# How does a minibinder fit the surface of a bacterial aminotransferase?

One arginine, far along the chain from most of its neighbors, lies among the alanines, valines and glutamates of a largely helical site. It belongs to the target, a bacterial aminotransferase of the DegT/DnrJ/EryC1/StrS family.

Target sequence: MIPATVETIPFVDLKAAYHRLQSEIDAAVATVLESGWYILGAEGQVFEAAFARYLGLPHVVGVASGTDAVLLALRACGVGPGDEVITVSHTAVATVAAIELCGAIPRLVDVEPDTLTLAPQALEKAITGRTKAIIPVHLYGGPADLRPILTFAEEHGLMVIEDCAQAHGARYAGRLVGTLGDAAAFSFYPTKNLGAMGDGGAVATSRADVAERLRLLRQYGWRERYISEAAGFNSRLDELQAAILRVRLLHLDAENEARRRLAVAYDEQLSGLPLTLPVVRRGDHHVYHLYAIRTARREELRVHLRERGIGTAVHYPVPVHLQPAYARLGYRRGSLPVTEGAALSLLSLPMYPDLSPDAPAIVAKAITQFFNA

Starting minibinder, 73 residues: SSSRDTPADAVARKYILDLFLAAVELESVELAANVLDSFRSWAARRGFTPADRETLALMEELYQQLLERVAAR

In silico complex, binder last:
């Protein structure tokens, strides 16, 4: 019997990822330290160019975090105080926090019941004369339904900023996410599909004017050192993180394929159980930052798996619109029913590239035992 | 000893060379020069192994070609 306090299948294993890439990562870190150049140097610029090439876009601008990536993308696209930005409540809080840091007002809408991404039909009721942007979130590694969102945005003159924090390498109808809107925000938090060893982020865009504003904004508005042409921020991707990311980027597609193979194994093993499994729209490419299932017995299942040494997490236990910090936005329980129902039923299973190929079967057997008891 | 080439040294040499080649591809004289200088410092502290000298010679040749391309604009 496995002791309840020892995880034999952890929810995430960042040490395994480091050990697999240890020689390359150690060389990258040592190279930065040898250079004595720690901010806005060669590693940052080479990583920006490499990620731009990966995306097939002309511009990537490294910033301090995924939150800052959303914030600076909004500001560079002209969103500011008094403007409204439409996004979802079913997201990491960073999406909503960045809107408020921008000085704008978040307008929260519900999600599709199957994909848990922005429901395009909710846009008509949410738009006002102050609306300037929509932020679709590619949640858990699965794309939002971008076509109707982009059509709506074009009809109303709105900017679209894709929140790609959980979706590096995902594809919407064959196109990489982050390439369809006016700008895209990426997070390089350590557990992301493309993760640093600390905070990091980037904004990607096809627009040279947006890219130029981002480069000014991330460094106090300086075109020349110490002279602010605009009020800006302190938000740069450190050379150490860029060096690590440059190594990690070379392995992103292979690691995403490993995640997809694990997801296929989960789908096969969990088929037929009274669970809702992740949905992938035909033609889309999910990268499984998370493998999230839904069950009405979520808390009981969570405890059952924990007792068997299987790590899980909940993404997310309280919708943003019901969190104490956001009560002032005026949403009430019942306002976003799909989001609220999902928060009660979601459970994320272990999903990372270094997870044993046998782990999905082990996890699925424990889940089957739970439902057969 | 610091004059011996280890497996870790070979990985680091390749990493620095790849960074340099990327800076050259960006056609940035400043970035390429900075990486070349970092390689020289790294190799000097280890006594410039034969592999270091071979890599340095390649980097210096490519750097000179970069200078010529940029000057011709």
């Amino acid at each position: 019997m496995i002791p309840a306090t020892v995880e034999t299948i952890p929810f995430v294993d960042l040490k395994a990822a480091y050990h697999r890439l240890q020689s390359e990562i150690d060389a990258a870190v040592a190279t930065v330290l040898e250079s004595g150049w720690y901010i806005l140097g060669a590693e940052g610029q080479v990583f920006e160019a490499a990620f731009a090439r990966y995306l097939g876009l002309p511009h990537v601008v490294g910033v301090a975090s995924g939150t800052d990536a959303v914030l600076l993308a909004l500001r560079a696209c002209g969103v500011g105080p008094g403007d409204e930005v439409i996004t979802v409540s079913h997201t990491a809080v960073a999406t909503v926090a960045a809107i408020e840091l921008c000085g704008a007002i978040p307008r929260l809408v519900d999600v599709e019941p199957d994909t848990l991404t922005l429901a395009p039909q909710a846009l008509e009721k949410a738009i006002t004369g102050r609306t300037k942007a929509i932020i679709p979130v590619h949640l858990y590694g699965g794309p939002a339904d971008l076509r109707p969102i982009l059509t709506f945005a074009e009809e109303h003159g709105l900017m679209v900023i894709e929140d790609c924090a959980q979706a590096h390498g995902a594809r919407y109808a064959g196109r990489l996410v982050g390439t369809l809107g006016d700008a895209a925000a990426f997070s390089f938090y350590p557990t992301k599909n493309l993760g640093a060893m600390g905070d990091g982020g980037a904004v990607a865009t096809s627009r040279a004017d947006v890219a130029e504003r981002l480069r000014l904004l991330r460094q106090y508005g300086w075109r020349e050192r110490y002279i602010s042409e605009a009020a800006g921020f302190n938000s740069r991707l450190d050379e150490l993180q860029a060096a690590i990311l440059r190594v990690r980027l070379l392995h992103l597609d292979a690691e995403n394929e490993a995640r997809r193979r694990l997801a296929v194994a989960y789908d096969e093993q969990l088929s037929g159980l009274p669970l809702t499994l992740p949905v992938v729209r035909r033609g889309d490419h999910h990268v499984y930052h998370l493998y999230a299932i839904r069950t009405a017995r979520r808390e009981e299942l969570r405890v059952h798996l924990r007792e068997r040494g299987i790590g899980t997490a909940v993404h997310y236990p309280v919708p943003v619109h019901l969190q104490p910090a956001y009560a002032r936005l005026g949403y009430r329980r019942g306002s976003l029913p799909v989001t609220e129902g999902a928060a009660l039923s979601l459970l994320s299973l272990p999903m990372y590239p270094d997870l044993s190929p046998d782990a999905p079967a082990i996890v699925a057997k424990a889940i089957t035992q739970f439902f057969n008891a | 000893s610091s004059s011996r080439d280890t497996p870790a040294d070979a990985v680091a040499r390749k990493y620095i060379l790849d960074l340099f080649l990327a800076a050259v591809e960006l056609e940035s004289v400043e970035l390429a020069a900075n990486v070349l200088d970092s390689f020289r410092s790294w190799a000097a502290r280890r006594g410039f192994t034969p592999a270091d000298r071979e890599t340095l010679a390649l980097m210096e040749e490519l750097y000179q070609q970069l200078l010529e391309r940029v000057a011709a604009r």

All structures and outcomes here are computed predictions, and none has been confirmed by experiment. The binder meets the target with two helices. Each variant is compared with the parent sequence, meaning the best design up to that point.

## The middle of helix 1

What does I16E do, given that the binder's I16 rests against target T31?

Result: Predicted affinity is far lower, and I16 stays. The variant cannot be placed reliably on the target. A charged carboxylate is probably a poor substitute for a hydrocarbon beside the threonine's methyl group.

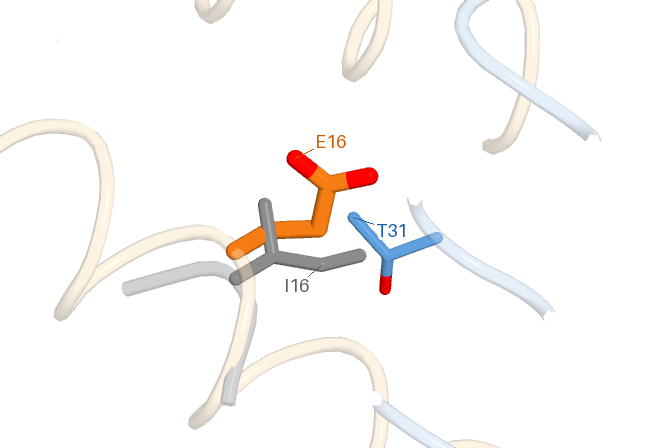
I16E beside target T31, with the old side chain in gray, the new one in orange and target residues in blue. Only one of the repeated predictions is pictured each time, with dashes for its possible hydrogen bonds; only those that persist from model to model count as bonds in the text.

How do L19F and A22K fare together? Binder L19 lies against target A42, E43, V46 and R246, while binder A22 touches V46.

Result: Computed binding goes down sharply, and neither substitution is kept. No dependable bound structure emerges. Both new side chains are larger and may crowd the surface around V46, but their effects cannot be separated.

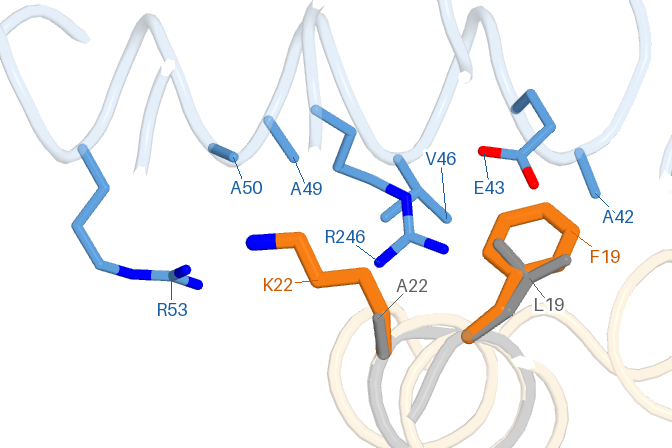
L19F and A22K laid onto the parent's pose, near target A42, E43, V46, R53 and R246.

What about L19E alone, at the same spot among target A42, E43, V46 and R246?

Result: The substitution is computed to be strongly unfavorable, so leucine remains. Again the binding pose is uncertain. Although glutamate could in principle pair with R246, it would likely lose nonpolar packing and bring a negative charge close to E43.

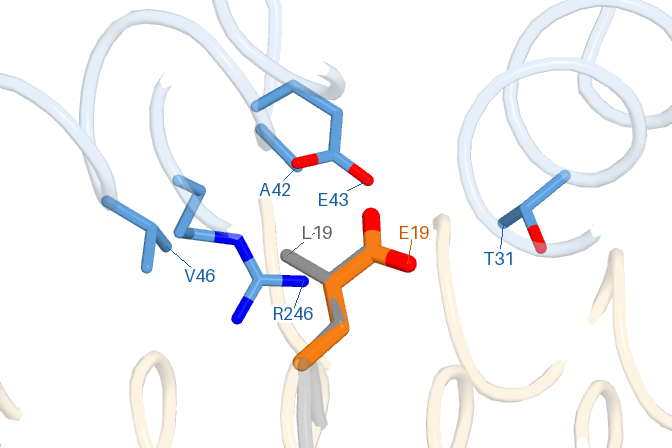
L19E laid onto the parent's pose, among target T31, A42, E43, V46 and R246.

## Around the turn between the helices

What follows from pairing L26M with L31T? Binder L26 contacts target V46 and A49, and binder L31, on helix 2, contacts target A42 and Q45.

Result: Predicted affinity is lower, and the parent sequence stands. There is no trustworthy pose from which to read new contacts. The shorter, more polar threonine may cover less of the target, though the flexible methionine could also be responsible.

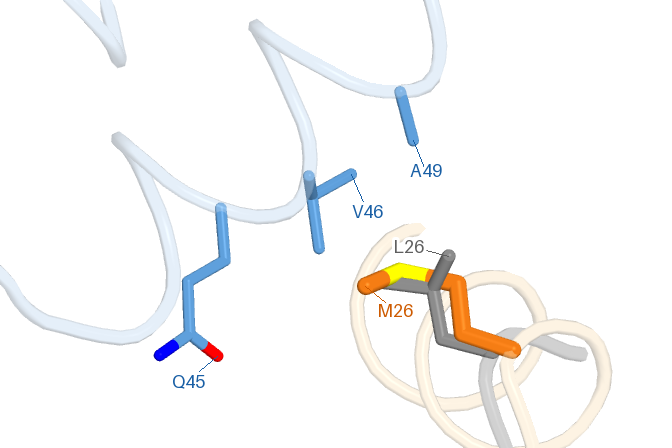
L26M beside target Q45, V46 and A49.

## The early part of helix 1

Binder A12 only grazes target A27. What happens with A12R?

Result: Computed binding goes up, and R12 joins the parent sequence. The arginine lies against target A30 and hydrogen-bonds to its backbone. Its length probably lets it span a gap that alanine leaves open.

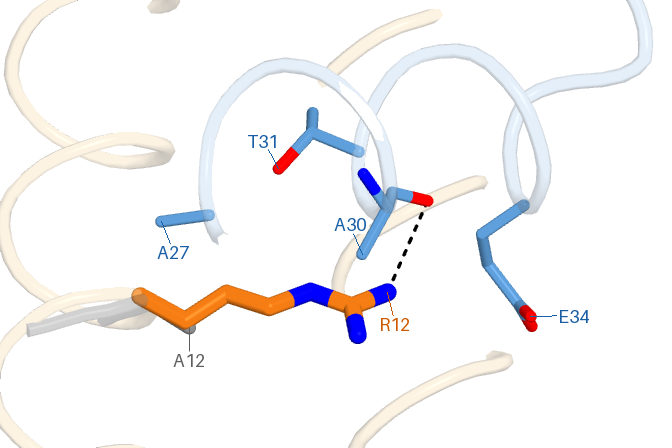
A12R near target A27, A30, T31 and E34.

How does the design respond to V11I with Y15L? Binder V11 brushes target S23 and A27. Binder Y15 contacts target A27, A28, T31, E43 and R246, hydrogen-bonding to the last two.

Result: The pair is computed to be unfavorable and is dropped. I11 meets target S23 and E24. L15 retains A27, A28 and a backbone hydrogen bond with R246, but loses T31 and E43; elsewhere, binder L26 leaves target V46. Losing tyrosine's ring and hydroxyl is a plausible cause, although neither substitution is tested alone.

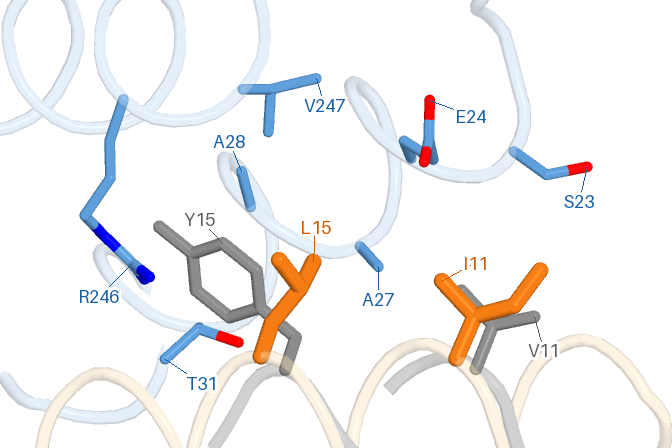
Y15L and V11I with target S23, E24, A27, A28, T31, R246 and V247.

What is the effect of R12L, where the binder's arginine touches target A30 and bonds to its backbone?

Result: Computed binding goes down, so R12 is retained. Leucine sits against target A27 and A30, but its side chain cannot donate a hydrogen bond. This suggests that arginine's polar tip contributes something that nonpolar contact does not replace.

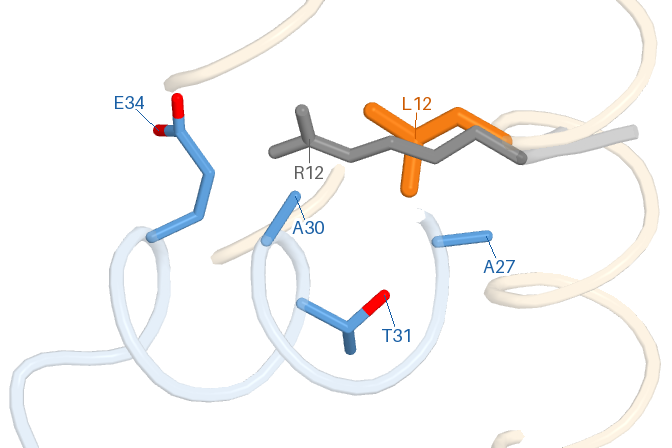
R12L near target A27, A30, T31 and E34.

## The faces opposite target V46 and S35

Binder A22 sets its methyl group against target V46. What if A22G removes it?

Result: Predicted affinity is higher, and G22 is carried forward. Glycine hardly reaches V46. Binder Y15 gains contact with target V247, while binder S38 and W42 lose their packing against target S35 and E34, respectively. Helix 1 may settle more comfortably without the methyl, but these mixed changes do not clearly explain the gain.

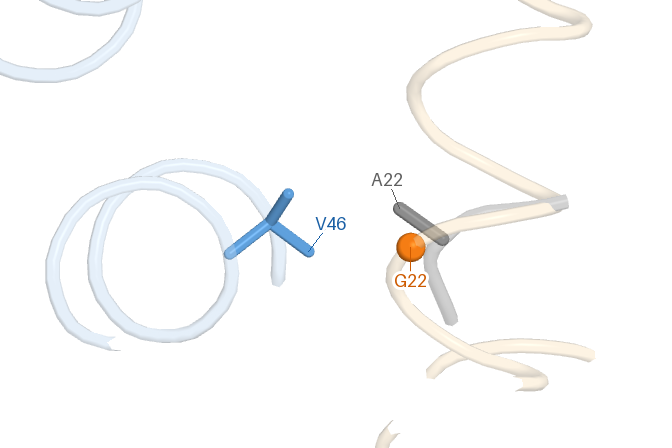
A22G opposite target V46.

On helix 2, binder S38 now only skims target E34 and S35. What does S38N change?

Result: This variant is computed to be favorable and becomes the parent sequence. N38 rests against S35, and binder E30 picks up a contact with target W37. The longer amide side chain seems to close a gap while remaining polar enough for this patch.

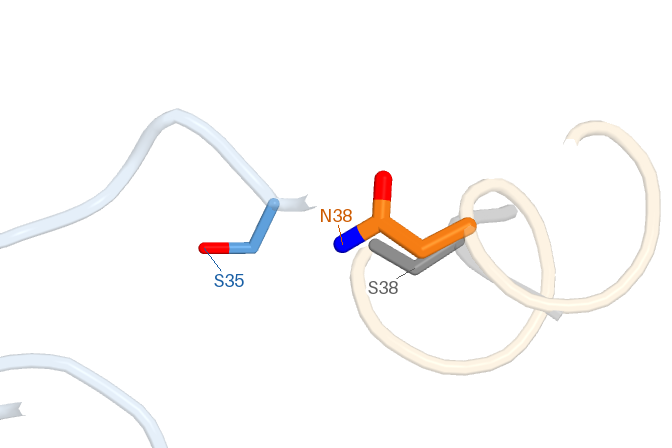
S38N beside target S35.

How does G22F fare, putting a ring where the binder's glycine has only faint contact with target V46?

Result: Computed binding goes down steeply, and glycine stays. F22 touches target V46, A50 and R53, but binder E30 loses target W37, and binder L31 loses both W37 and G41. The ring probably wedges the binder away, gaining local contacts at the expense of more distant ones.

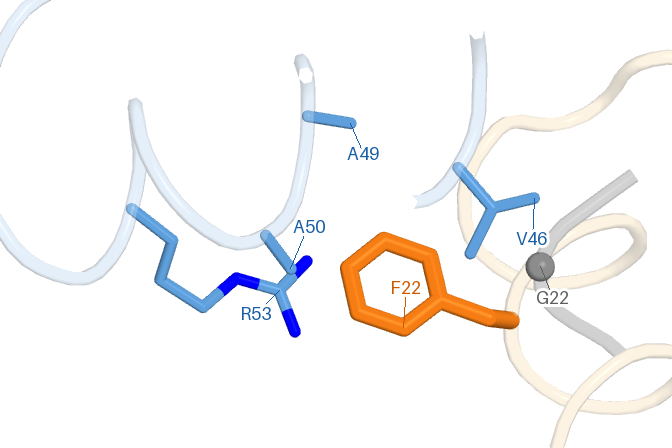
G22F facing target V46, A49, A50 and R53.

What comes of combining A23T and L26I? Binder A23 is just within reach of target V46, and binder L26 now lies against target Q45 and V46.

Result: Predicted affinity is higher, and both substitutions enter the parent sequence. T23 lightly brushes target A42 and V46, while I26 keeps only Q45. The contacts offer no clear explanation, and neither substitution can be credited separately.

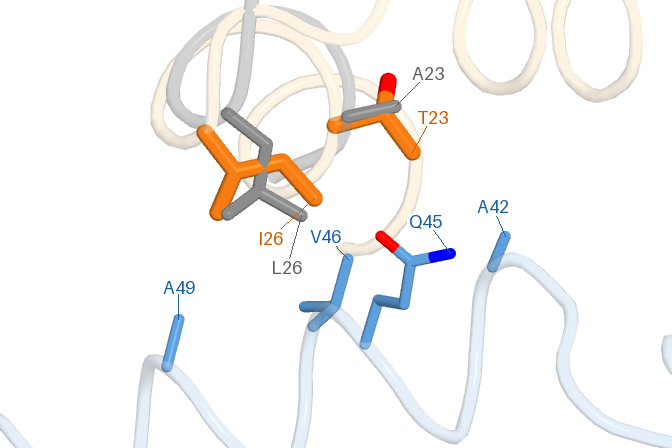
L26I and A23T near target A42, Q45, V46 and A49.

## The center of the interface

What do L19M and N38I do together? Binder L19 still contacts target A42, E43, V46 and R246, and binder N38 contacts target S35.

Result: The combination is computed to be highly unfavorable and is set aside. M19 loses V46 while keeping its other partners, I38 still meets S35, and binder L31 parts from target G41. Methionine may fit less snugly than branched leucine, or isoleucine may suit the polar patch poorly.

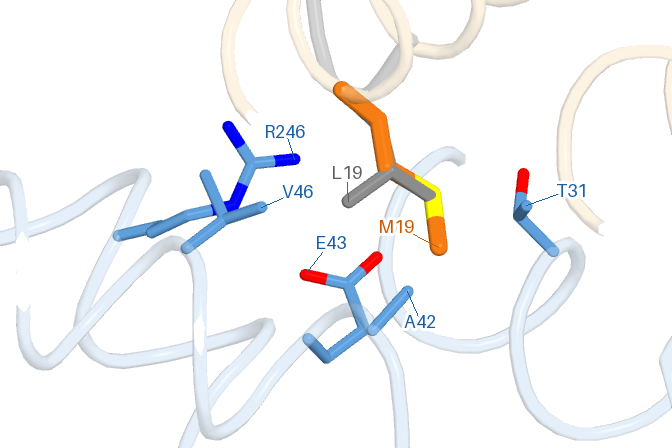
L19M among target T31, A42, E43, V46 and R246.

And L19Y by itself, replacing the leucine that meets target A42, E43, V46 and R246?

Result: Predicted affinity is much lower, leaving L19 in place. Tyrosine keeps those partners, adds target T31 and hydrogen-bonds to the backbone of E43, while binder R12 gains a hydrogen bond to T31. However, binder Y15 no longer packs against E43, and binder L31 loses target G41. The larger ring likely disturbs the fit of its neighbors.

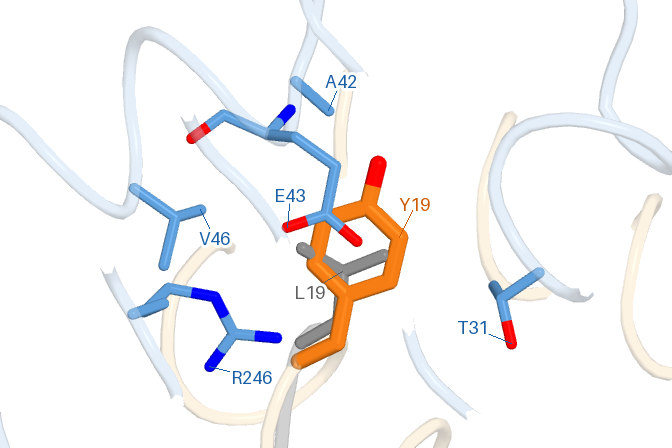
L19Y among target T31, A42, E43, V46 and R246.

## The whole interface

The best design carries A12R, A22G, A23T, L26I and S38N. Its interface is modelled with confidence, and its predicted affinity is far higher than that of the start.

Final sequence: SSSRDTPADAVRRKYILDLFLGTVEIESVELAANVLDNFRSWAARRGFTPADRETLALMEELYQQLLERVAAR

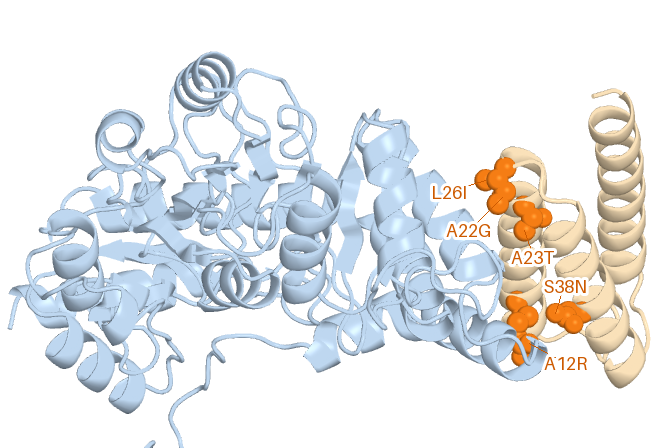
The final complex, with the target in pale blue, the binder in pale orange and side chains that differ from the start as orange spheres.

What does this target want from a binder? The predictions favor a core of tyrosine at position 15, hydrogen-bonded to target E43 and R246, and a medium-sized, nonpolar leucine at 19. Binder L31 extends the packing across target W37, G41, A42 and Q45. Position 22 does best as glycine, with T23 and I26 favored as a pair.

Around that core, the predictions favor polar side chains with enough reach: arginine at 12 and asparagine at 38. In the final model, binder R12 and R45 form salt bridges with target E34, and binder E25 forms one with target R53.

They disfavor glutamate at 16 or 19, tyrosine at 19, bulk at 22 and trading arginine for leucine at 12. Extra contacts at one position are best weighed against what the rest of the interface gives up.